Side-chain edits in a minibinder against a DUF3253 protein

The target was a DUF3253 domain-containing protein from Pseudomonadota, possibly a single domain of a longer chain, and the binder was an 84-residue minibinder.

Target sequence: MTDDRSDTIETAILERVHAREPGATICPSEVARGLWAANEWRSRMDDVRAAAARLAEAGDVVATQHGATVDIRTARGPIRIGRPADNAS

Starting binder: NNFGVDLDELARKVKALSEAVKRDPRKLVEAIVYIVDEIVEKKGMRLTDKHVDEIEVIVREGKKKGDSLEEIAEKIVKRVLNNQ

Predicted structure:
Amino acid sequence: MTDDRSDTIETAILERVHAREPGATICPSEVARGLWAANEWRSRMDDVRAAAARLAEAGDVVATQHGATVDIRTARGPIRIGRPADNAS
Amino acid sequence: NNFGVDLDELARKVKALSEAVKRDPRKLVEAIVYIVDEIVEKKGMRLTDKHVDEIEVIVREGKKKGDSLEEIAEKIVKRVLNNQ
Repeated sequence: MTDDRSDTIETAILERVHAREPGATICPSEVARGLWAANEWRSRMDDVRAAAARLAEAGDVVATQHGATVDIRTARGPIRIGRPADNAS
Repeated sequence: NNFGVDLDELARKVKALSEAVKRDPRKLVEAIVYIVDEIVEKKGMRLTDKHVDEIEVIVREGKKKGDSLEEIAEKIVKRVLNNQ
């Protein structure tokens, strides 16, 4: 019943984050470029950022700026998205 | 760093950003990082967190000093992406 576009973006974020080595991060625009055509993905960035915020709220990803965890909803400027720490314990 | 990024391509894409984005330094930093991330990814490479931090400094300082978008793009290419 939840918007399936939102679930699709969340799934894509998780796939990209988990395709990297632990501790590595991705740019949110990488996700958009993978889901939409070259002439469309920029207009989707707000949707990607919102999906990342929902994942971060659920504890499934972390957002960082300058190496520190940030709140996606209040952070301004570029963020990185990565795995939560301590995935192996 | 030797990403081989074309300055004219970066400058053109930055100049094509909307006026709302250009006016807000935080949005401008983010938009420029997205442009650079795409260019670098297409070359099979990746930006690190350090590269993103360096780009942010250049953009924020440039806007504060009144640098043109071309000057900002040039500094990013020469200092971060295609430095020795």

The site on the target was rich in arginine. Its helices supplied Arg16, Arg33, Arg42 and Arg49, along with Ser29, Glu30, Trp41 and Met45. Its strands supplied Thr64 and Arg80, and its loops added Arg20, Thr25, Cys27, the stretch around His66, and the run of Arg76, Gly77 and Pro78. The binder met this surface with its third and fourth helices and nearby loops.

Each candidate was made from the best design so far, called the reference, and compared with it. All structures, and every gain, loss or unchanged result, were computational estimates rather than measurements.

The first candidate carried Asp53→Tyr in the binder's fourth helix, where the aspartate lay against target His66 and hydrogen-bonded to it. With this edit, the binder was predicted to hold the target about as firmly. Tyrosine kept the packing and lost the bond, while binder Asp49 gained contacts with target Thr64 and Arg80, perhaps in compensation. The starting design remained the reference.

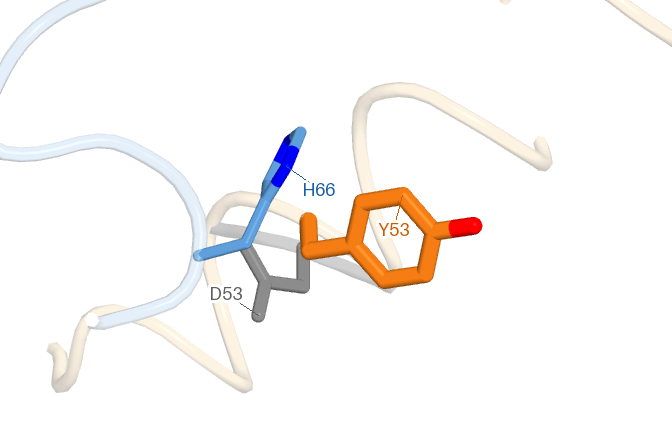
Asp53→Tyr beside target His66, with the old side chain gray, the new one orange and the target's residues blue. Throughout, dashed lines are the polar contacts of just the one model drawn; the discussion ignores those that don't recur across predictions.

Next came Arg26→Gly/Arg46→Glu. Both binder arginines rested against like charges, Arg26 in the third helix against target Arg76, and Arg46 in a loop against target Arg20. The pair was a predicted setback. Glu46 formed a salt bridge with target Arg20, but Gly26 made no lasting contact, and binder Glu38 lost touch with target Trp41 and Arg42. Lost packing, or glycine's tendency to loosen a helix, may have outweighed the better charge match.

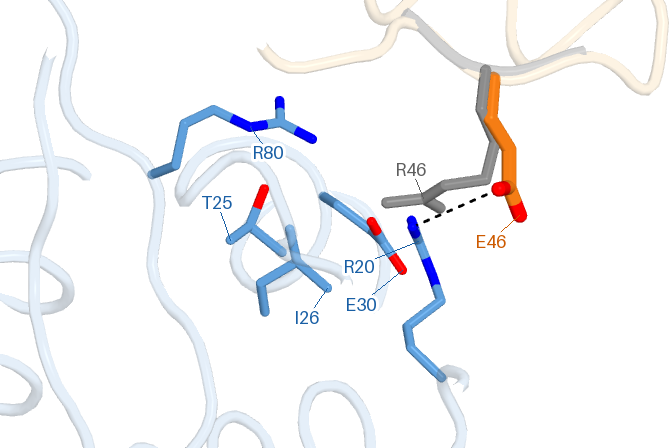
Arg46→Glu with target Arg20, Thr25, Ile26, Glu30 and Arg80.

Glu38→Asp/Arg60→Ser changed a third-helix glutamate that touched target Arg33 and Trp41 and paired with Arg42, plus a fourth-helix arginine with no regular target partner. This variant was modelled to bind far worse. Asp38 paired with target Arg33 instead of Arg42, and the backbone hydrogen bond between binder Leu47 and target Arg80 disappeared. The shorter acid plausibly could not reach Arg42, although the two edits were not separated.

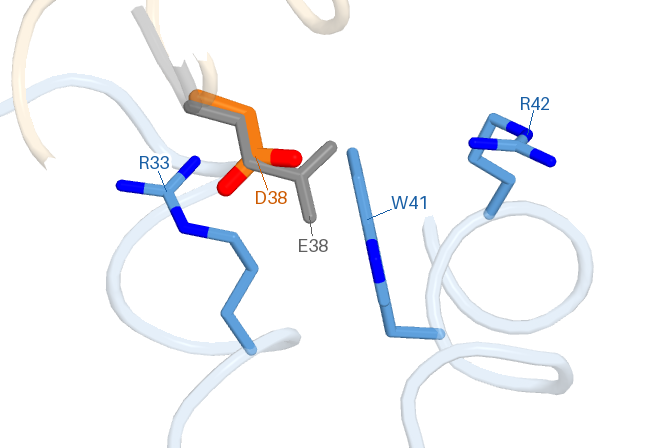
Glu38→Asp with target Arg33, Trp41 and Arg42.

Phe3→Tyr added a hydroxyl to a binder loop residue that had no stable contact with the target. It rendered the binder neither more nor less potent in predicted binding. The tyrosine also stayed off the interface, which probably explained the indifference.

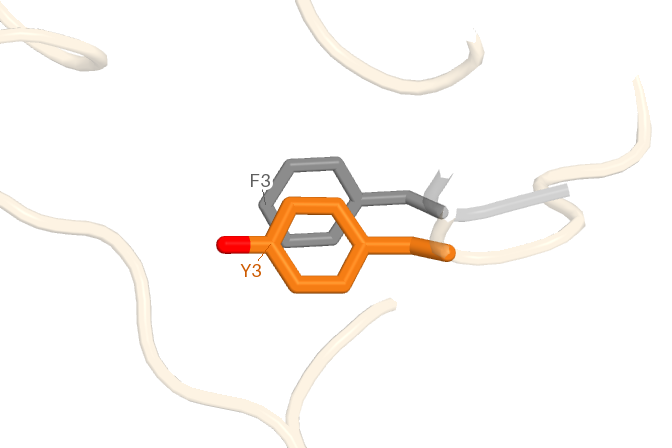
Phe3→Tyr, with no target residue near enough to draw.

Glu56→Asp shortened a fourth-helix acid that hydrogen-bonded to target His66. The computed effect on binding was strongly favorable, and this candidate became the reference. Asp56 kept the bond and also packed against the histidine, while binder Asp49 settled against target Arg80. With the charge unchanged, the likely gain was in fit: a shorter side chain can allow closer approach and has less freedom to lose on binding.

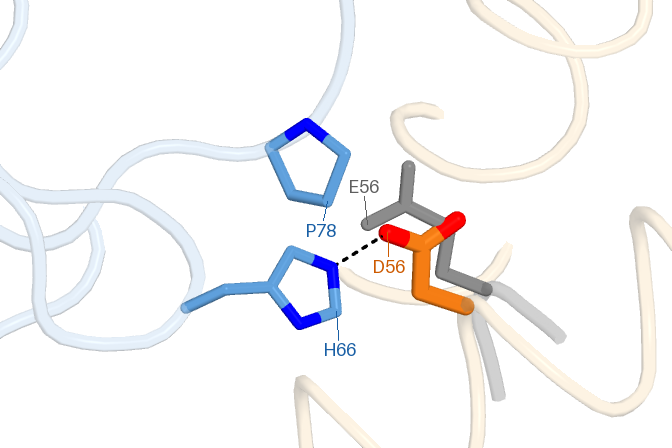
Glu56→Asp with target His66 and Pro78.

Arg46→Lys exchanged one positive residue for another in the binder loop lying against target Arg20. With lysine, the binder was expected to hold the target about as firmly as the reference did. Both the packing and the closeness of like charges persisted, so the target presumably met much the same chemistry.

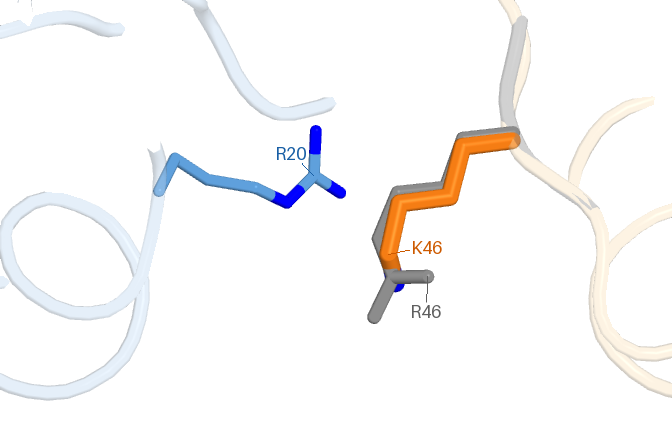
Arg46→Lys beside target Arg20.

Val33→Leu/Tyr34→Val altered the middle of the binder's third helix. Val33 sat on target Pro78, and Tyr34 spread across target Cys27, Ser29, Trp41 and Met45. The prediction was a severe setback. The binder could not be placed reliably, leaving no new contacts to read. Crowding at the proline and loss of the broad aromatic surface were both plausible causes.

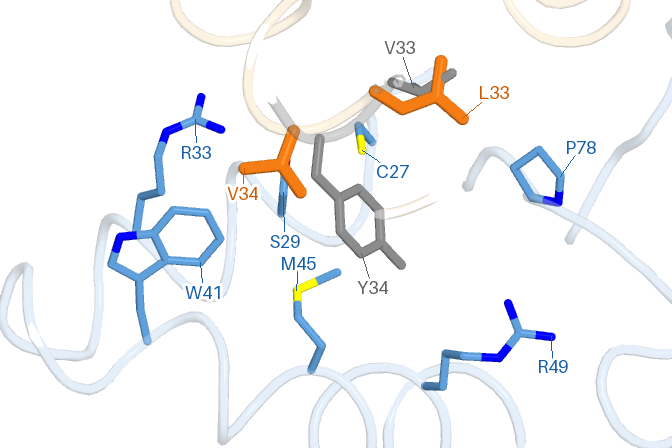
Val33→Leu/Tyr34→Val with target residues including Cys27, Ser29, Trp41, Met45 and Pro78.

Val33→Met changed only the valine on target Pro78. Here the binder was predicted to bind far worse, again without a trustworthy bound arrangement. Since methionine and leucine are both hydrophobic but longer than valine, the results suggested that this spot required a compact side chain.

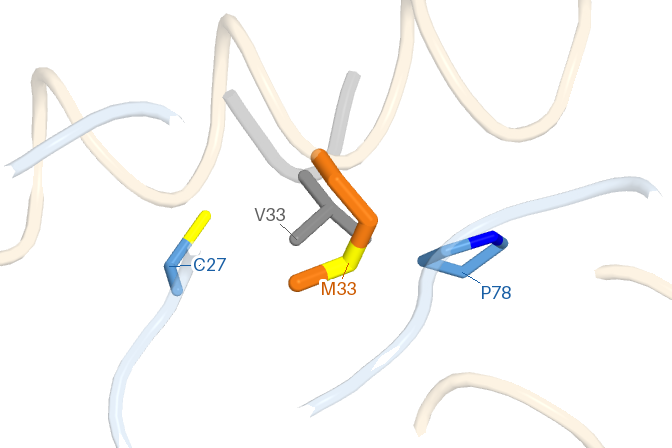
Val33→Met laid onto the reference's pose, with target Cys27 and Pro78.

Arg26→Tyr/Val29→Ala edited the third helix where Arg26 leaned on target Arg76 and Val29 on target Pro78. The pair rendered the binder more potent in modelled binding and joined Asp56 in the reference. Tyr26 covered target Arg76 and Gly77, Ala29 still touched Pro78, and binder Asp56 now reached that proline too. An aromatic ring can lie against arginine without repulsion, and alanine may have let the helix sit closer, but neither edit could be credited alone.

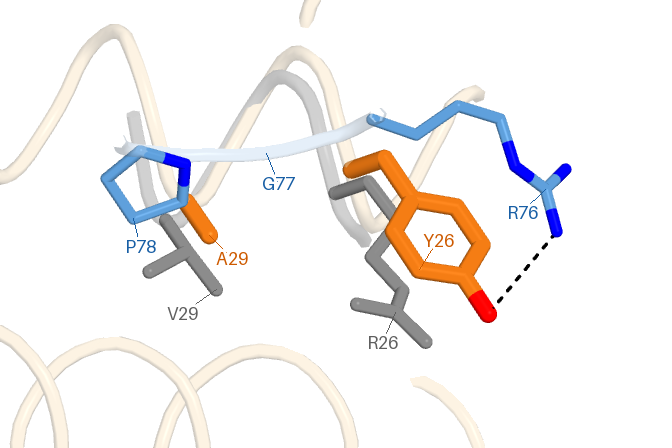
Arg26→Tyr/Val29→Ala with target Arg76, Gly77 and Pro78.

Ala29→Met/Arg46→Gln replaced the alanine on target Pro78 and the loop arginine, which now paired with target Glu30 as well as touching Arg20. The estimated effect on binding was unfavorable. Gln46 hydrogen-bonded to target Arg20 but lacked the salt bridge. Met29 stayed on the proline, while binder Glu30 came away from target Gly77, hinting that the added bulk pushed the helix off this loop.

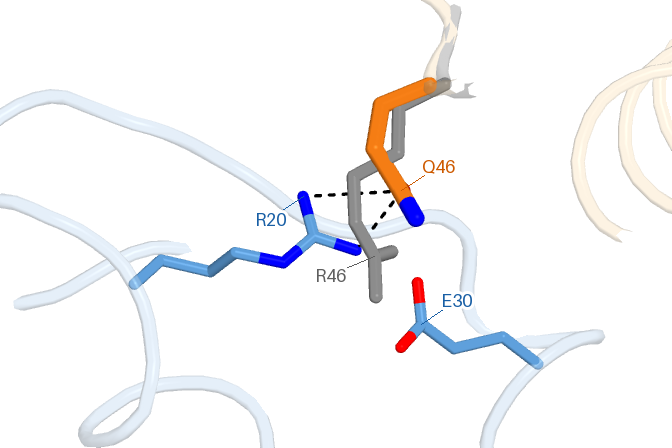
Arg46→Gln with target Arg20 and Glu30.

Tyr26→Arg/Leu47→Lys put positive charges in place of the tyrosine on target Arg76 and Gly77 and the loop leucine that shared a backbone hydrogen bond with target Arg80. With these edits, the binder was predicted to hold the target far less firmly. It took up a different position, in which neither new residue kept a partner. Repulsion from the target's arginines was a reasonable explanation, though earlier references had accommodated Arg26.

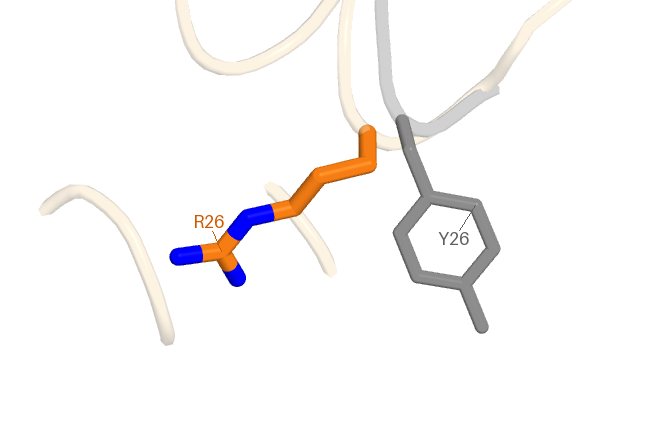
Tyr26→Arg with the old binder laid onto the new pose and no target residue close enough to show.

Ala11→Leu/Glu41→His combined a first-helix position off the interface with a third-helix glutamate that paired with target Arg33 but lay near target Glu30. By the computed comparison, it was a wash. His41 hydrogen-bonded to that arginine and rested on that glutamate, so giving up a salt bridge may have been balanced by relieving a repulsion. Neither edit was kept.

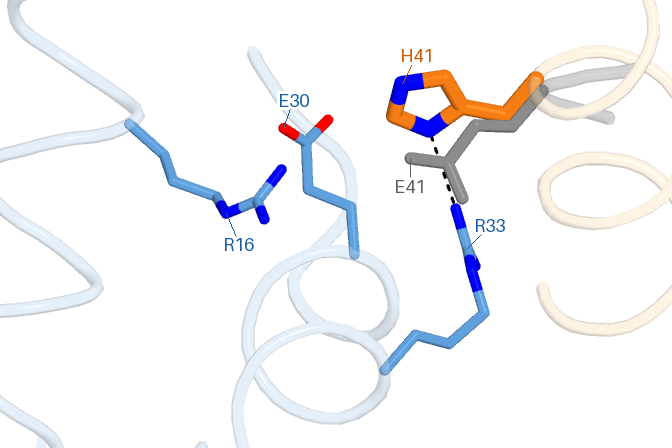
Glu41→His with target Arg16, Glu30 and Arg33.

Tyr34→Val/Asp49→Leu replaced the ring spanning target Cys27, Ser29, Trp41 and Met45, and a fourth-helix aspartate that hydrogen-bonded to target Thr25 and paired with Arg80. This variant was expected to bind far worse. Val34 reached only target Ser29 and Trp41, and Leu49 merely lay against Arg80. Binder Asp37 picked up a salt bridge to that arginine, apparently too little to replace the lost packing and polar bonds.

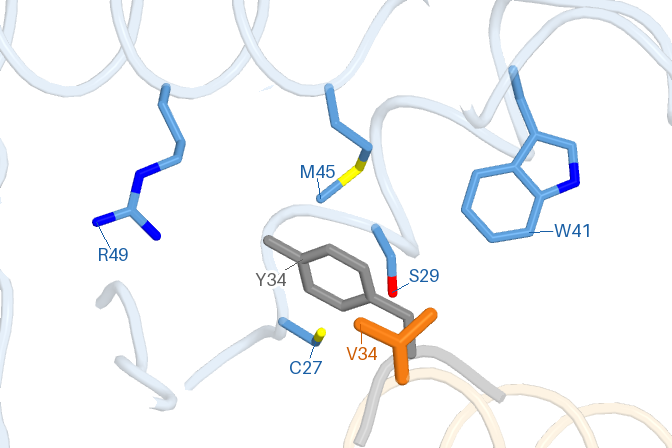
Tyr34→Val with target Cys27, Ser29, Trp41, Met45 and Arg49.

Ala29→Met/Glu38→Thr changed the alanine on target Pro78 and the glutamate that touched target Arg33 and bridged to Arg42. The edits rendered the binder much less potent in predicted binding. No dependable complex emerged, so contacts could not explain the result, although both Met29 and a shortened residue 38 had appeared in earlier setbacks.

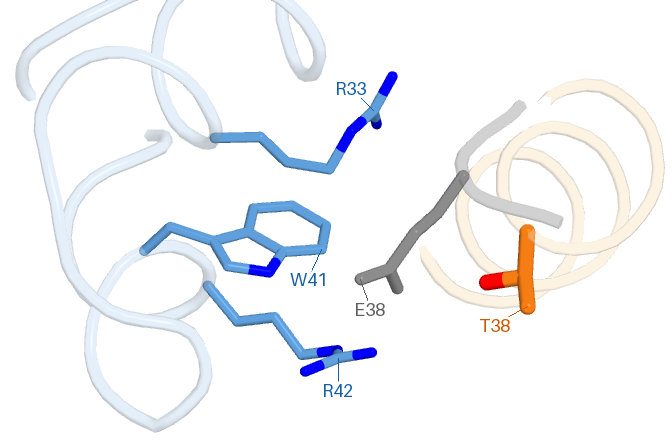
Glu38→Thr laid onto the reference's pose, with target Arg33, Trp41 and Arg42.

Val57→Ile enlarged a fourth-helix residue that only grazed target His66. The computed effect on binding was essentially null. Isoleucine did pack against the histidine, but this contact at the rim seemed to add little, and valine stayed.

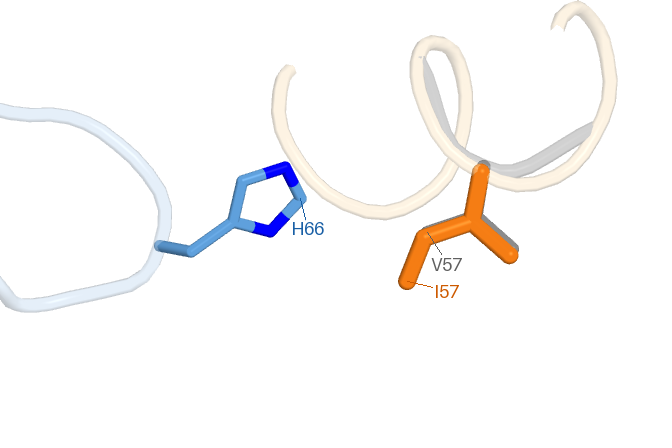
Val57→Ile beside target His66.

Gly4→Asn/Asp53→Tyr changed a binder loop glycine outside the interface and the aspartate that touched target His66 and bonded to its backbone. With both edits, the modelled binder held the target about as firmly. Asn4 found no partner, whereas Tyr53 hydrogen-bonded to target Thr64 and His66 and lay against Gln65, His66 and Arg80. The richer contacts did not explain the flat result, which echoed the earlier tyrosine here.

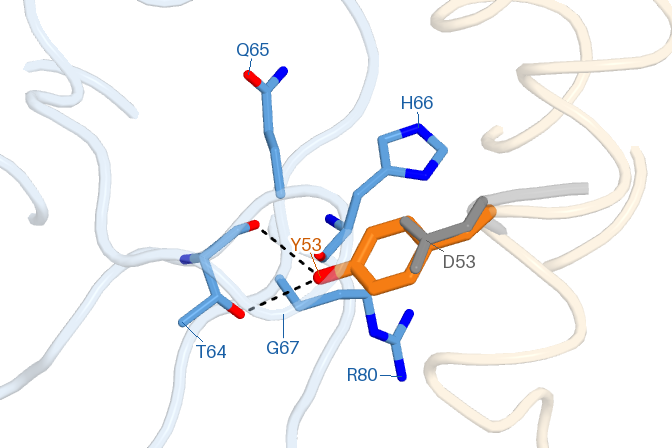
Asp53→Tyr with target Thr64, Gln65, His66, Gly67 and Arg80.

Ala29→Thr/Glu41→Val put branched side chains in place of the alanine on target Pro78 and the glutamate paired with target Arg33. The pair was predicted to be a setback. Thr29 kept the proline contact, but binder Glu30 lost target Gly77, as it had alongside Met29, and Val41 scarcely reached the arginine. Extra bulk at binder position 29, lost polarity at 41, or both could have been responsible.

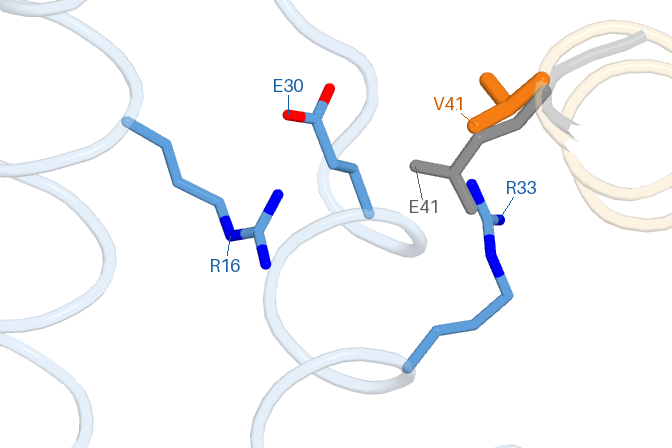
Glu41→Val with target Arg16, Glu30 and Arg33.

Arg46→His returned to the loop arginine that touched target Arg20 and paired with target Glu30. This variant was computed to bind about the same. His46 kept only the packing on Arg20, and binder Glu41 gained a salt bridge with target Arg16. An attraction and a repulsion had gone together, which may have left the balance unchanged.

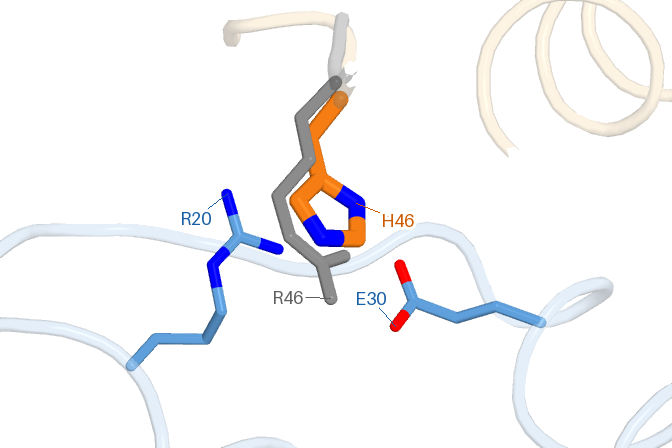
Arg46→His with target Arg20 and Glu30.

Glu30→Asp/Glu41→Arg altered two third-helix acids. Binder Glu30 paired with target Arg49 and lay on Gly77 and Pro78, while binder Glu41 paired with target Arg33 near target Glu30. The edits left the binder neither more nor less potent in predicted binding. Asp30 lost the proline but kept its other partners. Arg41 paired with target Glu30 while approaching target Arg16 and Arg33, suggesting that this mixed patch offered either charge both a partner and a penalty.

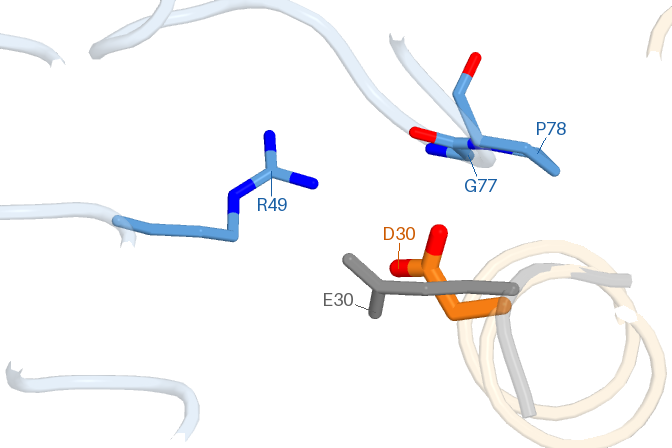
Glu30→Asp with target Arg49, Gly77 and Pro78.

The best design overall was the reference carrying Arg26→Tyr/Val29→Ala/Glu56→Asp. It was predicted to bind far better than the start, and its interface was modelled with confidence.

Final binder: NNFGVDLDELARKVKALSEAVKRDPYKLAEAIVYIVDEIVEKKGMRLTDKHVDEIDVIVREGKKKGDSLEEIAEKIVKRVLNNQ

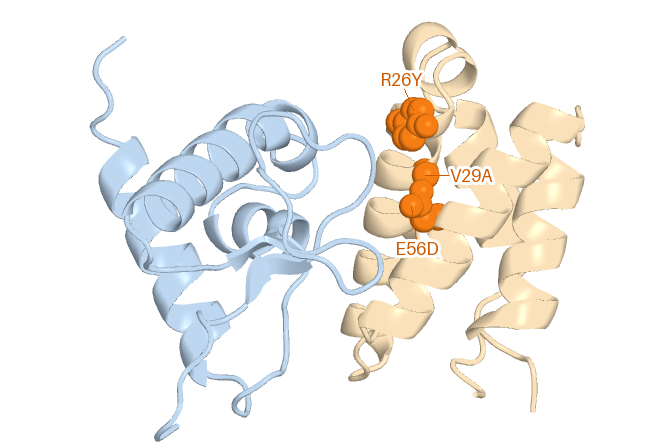
The whole final complex, with the target pale blue, the binder pale orange and the side chains that differ from the start as orange spheres.

Taken together, the predictions favored a binder that fitted closely over the target's Pro78 loop and met the surrounding arginines with acids. On the binder's third helix, they favored tyrosine at 26 together with alanine at 29, a compact valine at 33, and a broad aromatic ring at 34 facing target Cys27, Trp41 and Met45. Binder Glu30, Asp37, Glu38 and Asp49 supplied the salt bridges to target Arg49, Arg33, Arg42 and Arg80, respectively. The clearest gain from a single edit came from the short acid Asp56 against target His66.

The predictions were tolerant of the edits tried at binder positions 53 and 57, of histidine or either charge at 41, and of lysine or histidine at 46. They clearly disfavored methionine at 33. On the less certain evidence of paired edits, they also argued against enlarging Ala29, shrinking Tyr34, shortening Glu38, making Glu41 or Asp49 hydrophobic, and placing glycine at 26 or lysine at 47.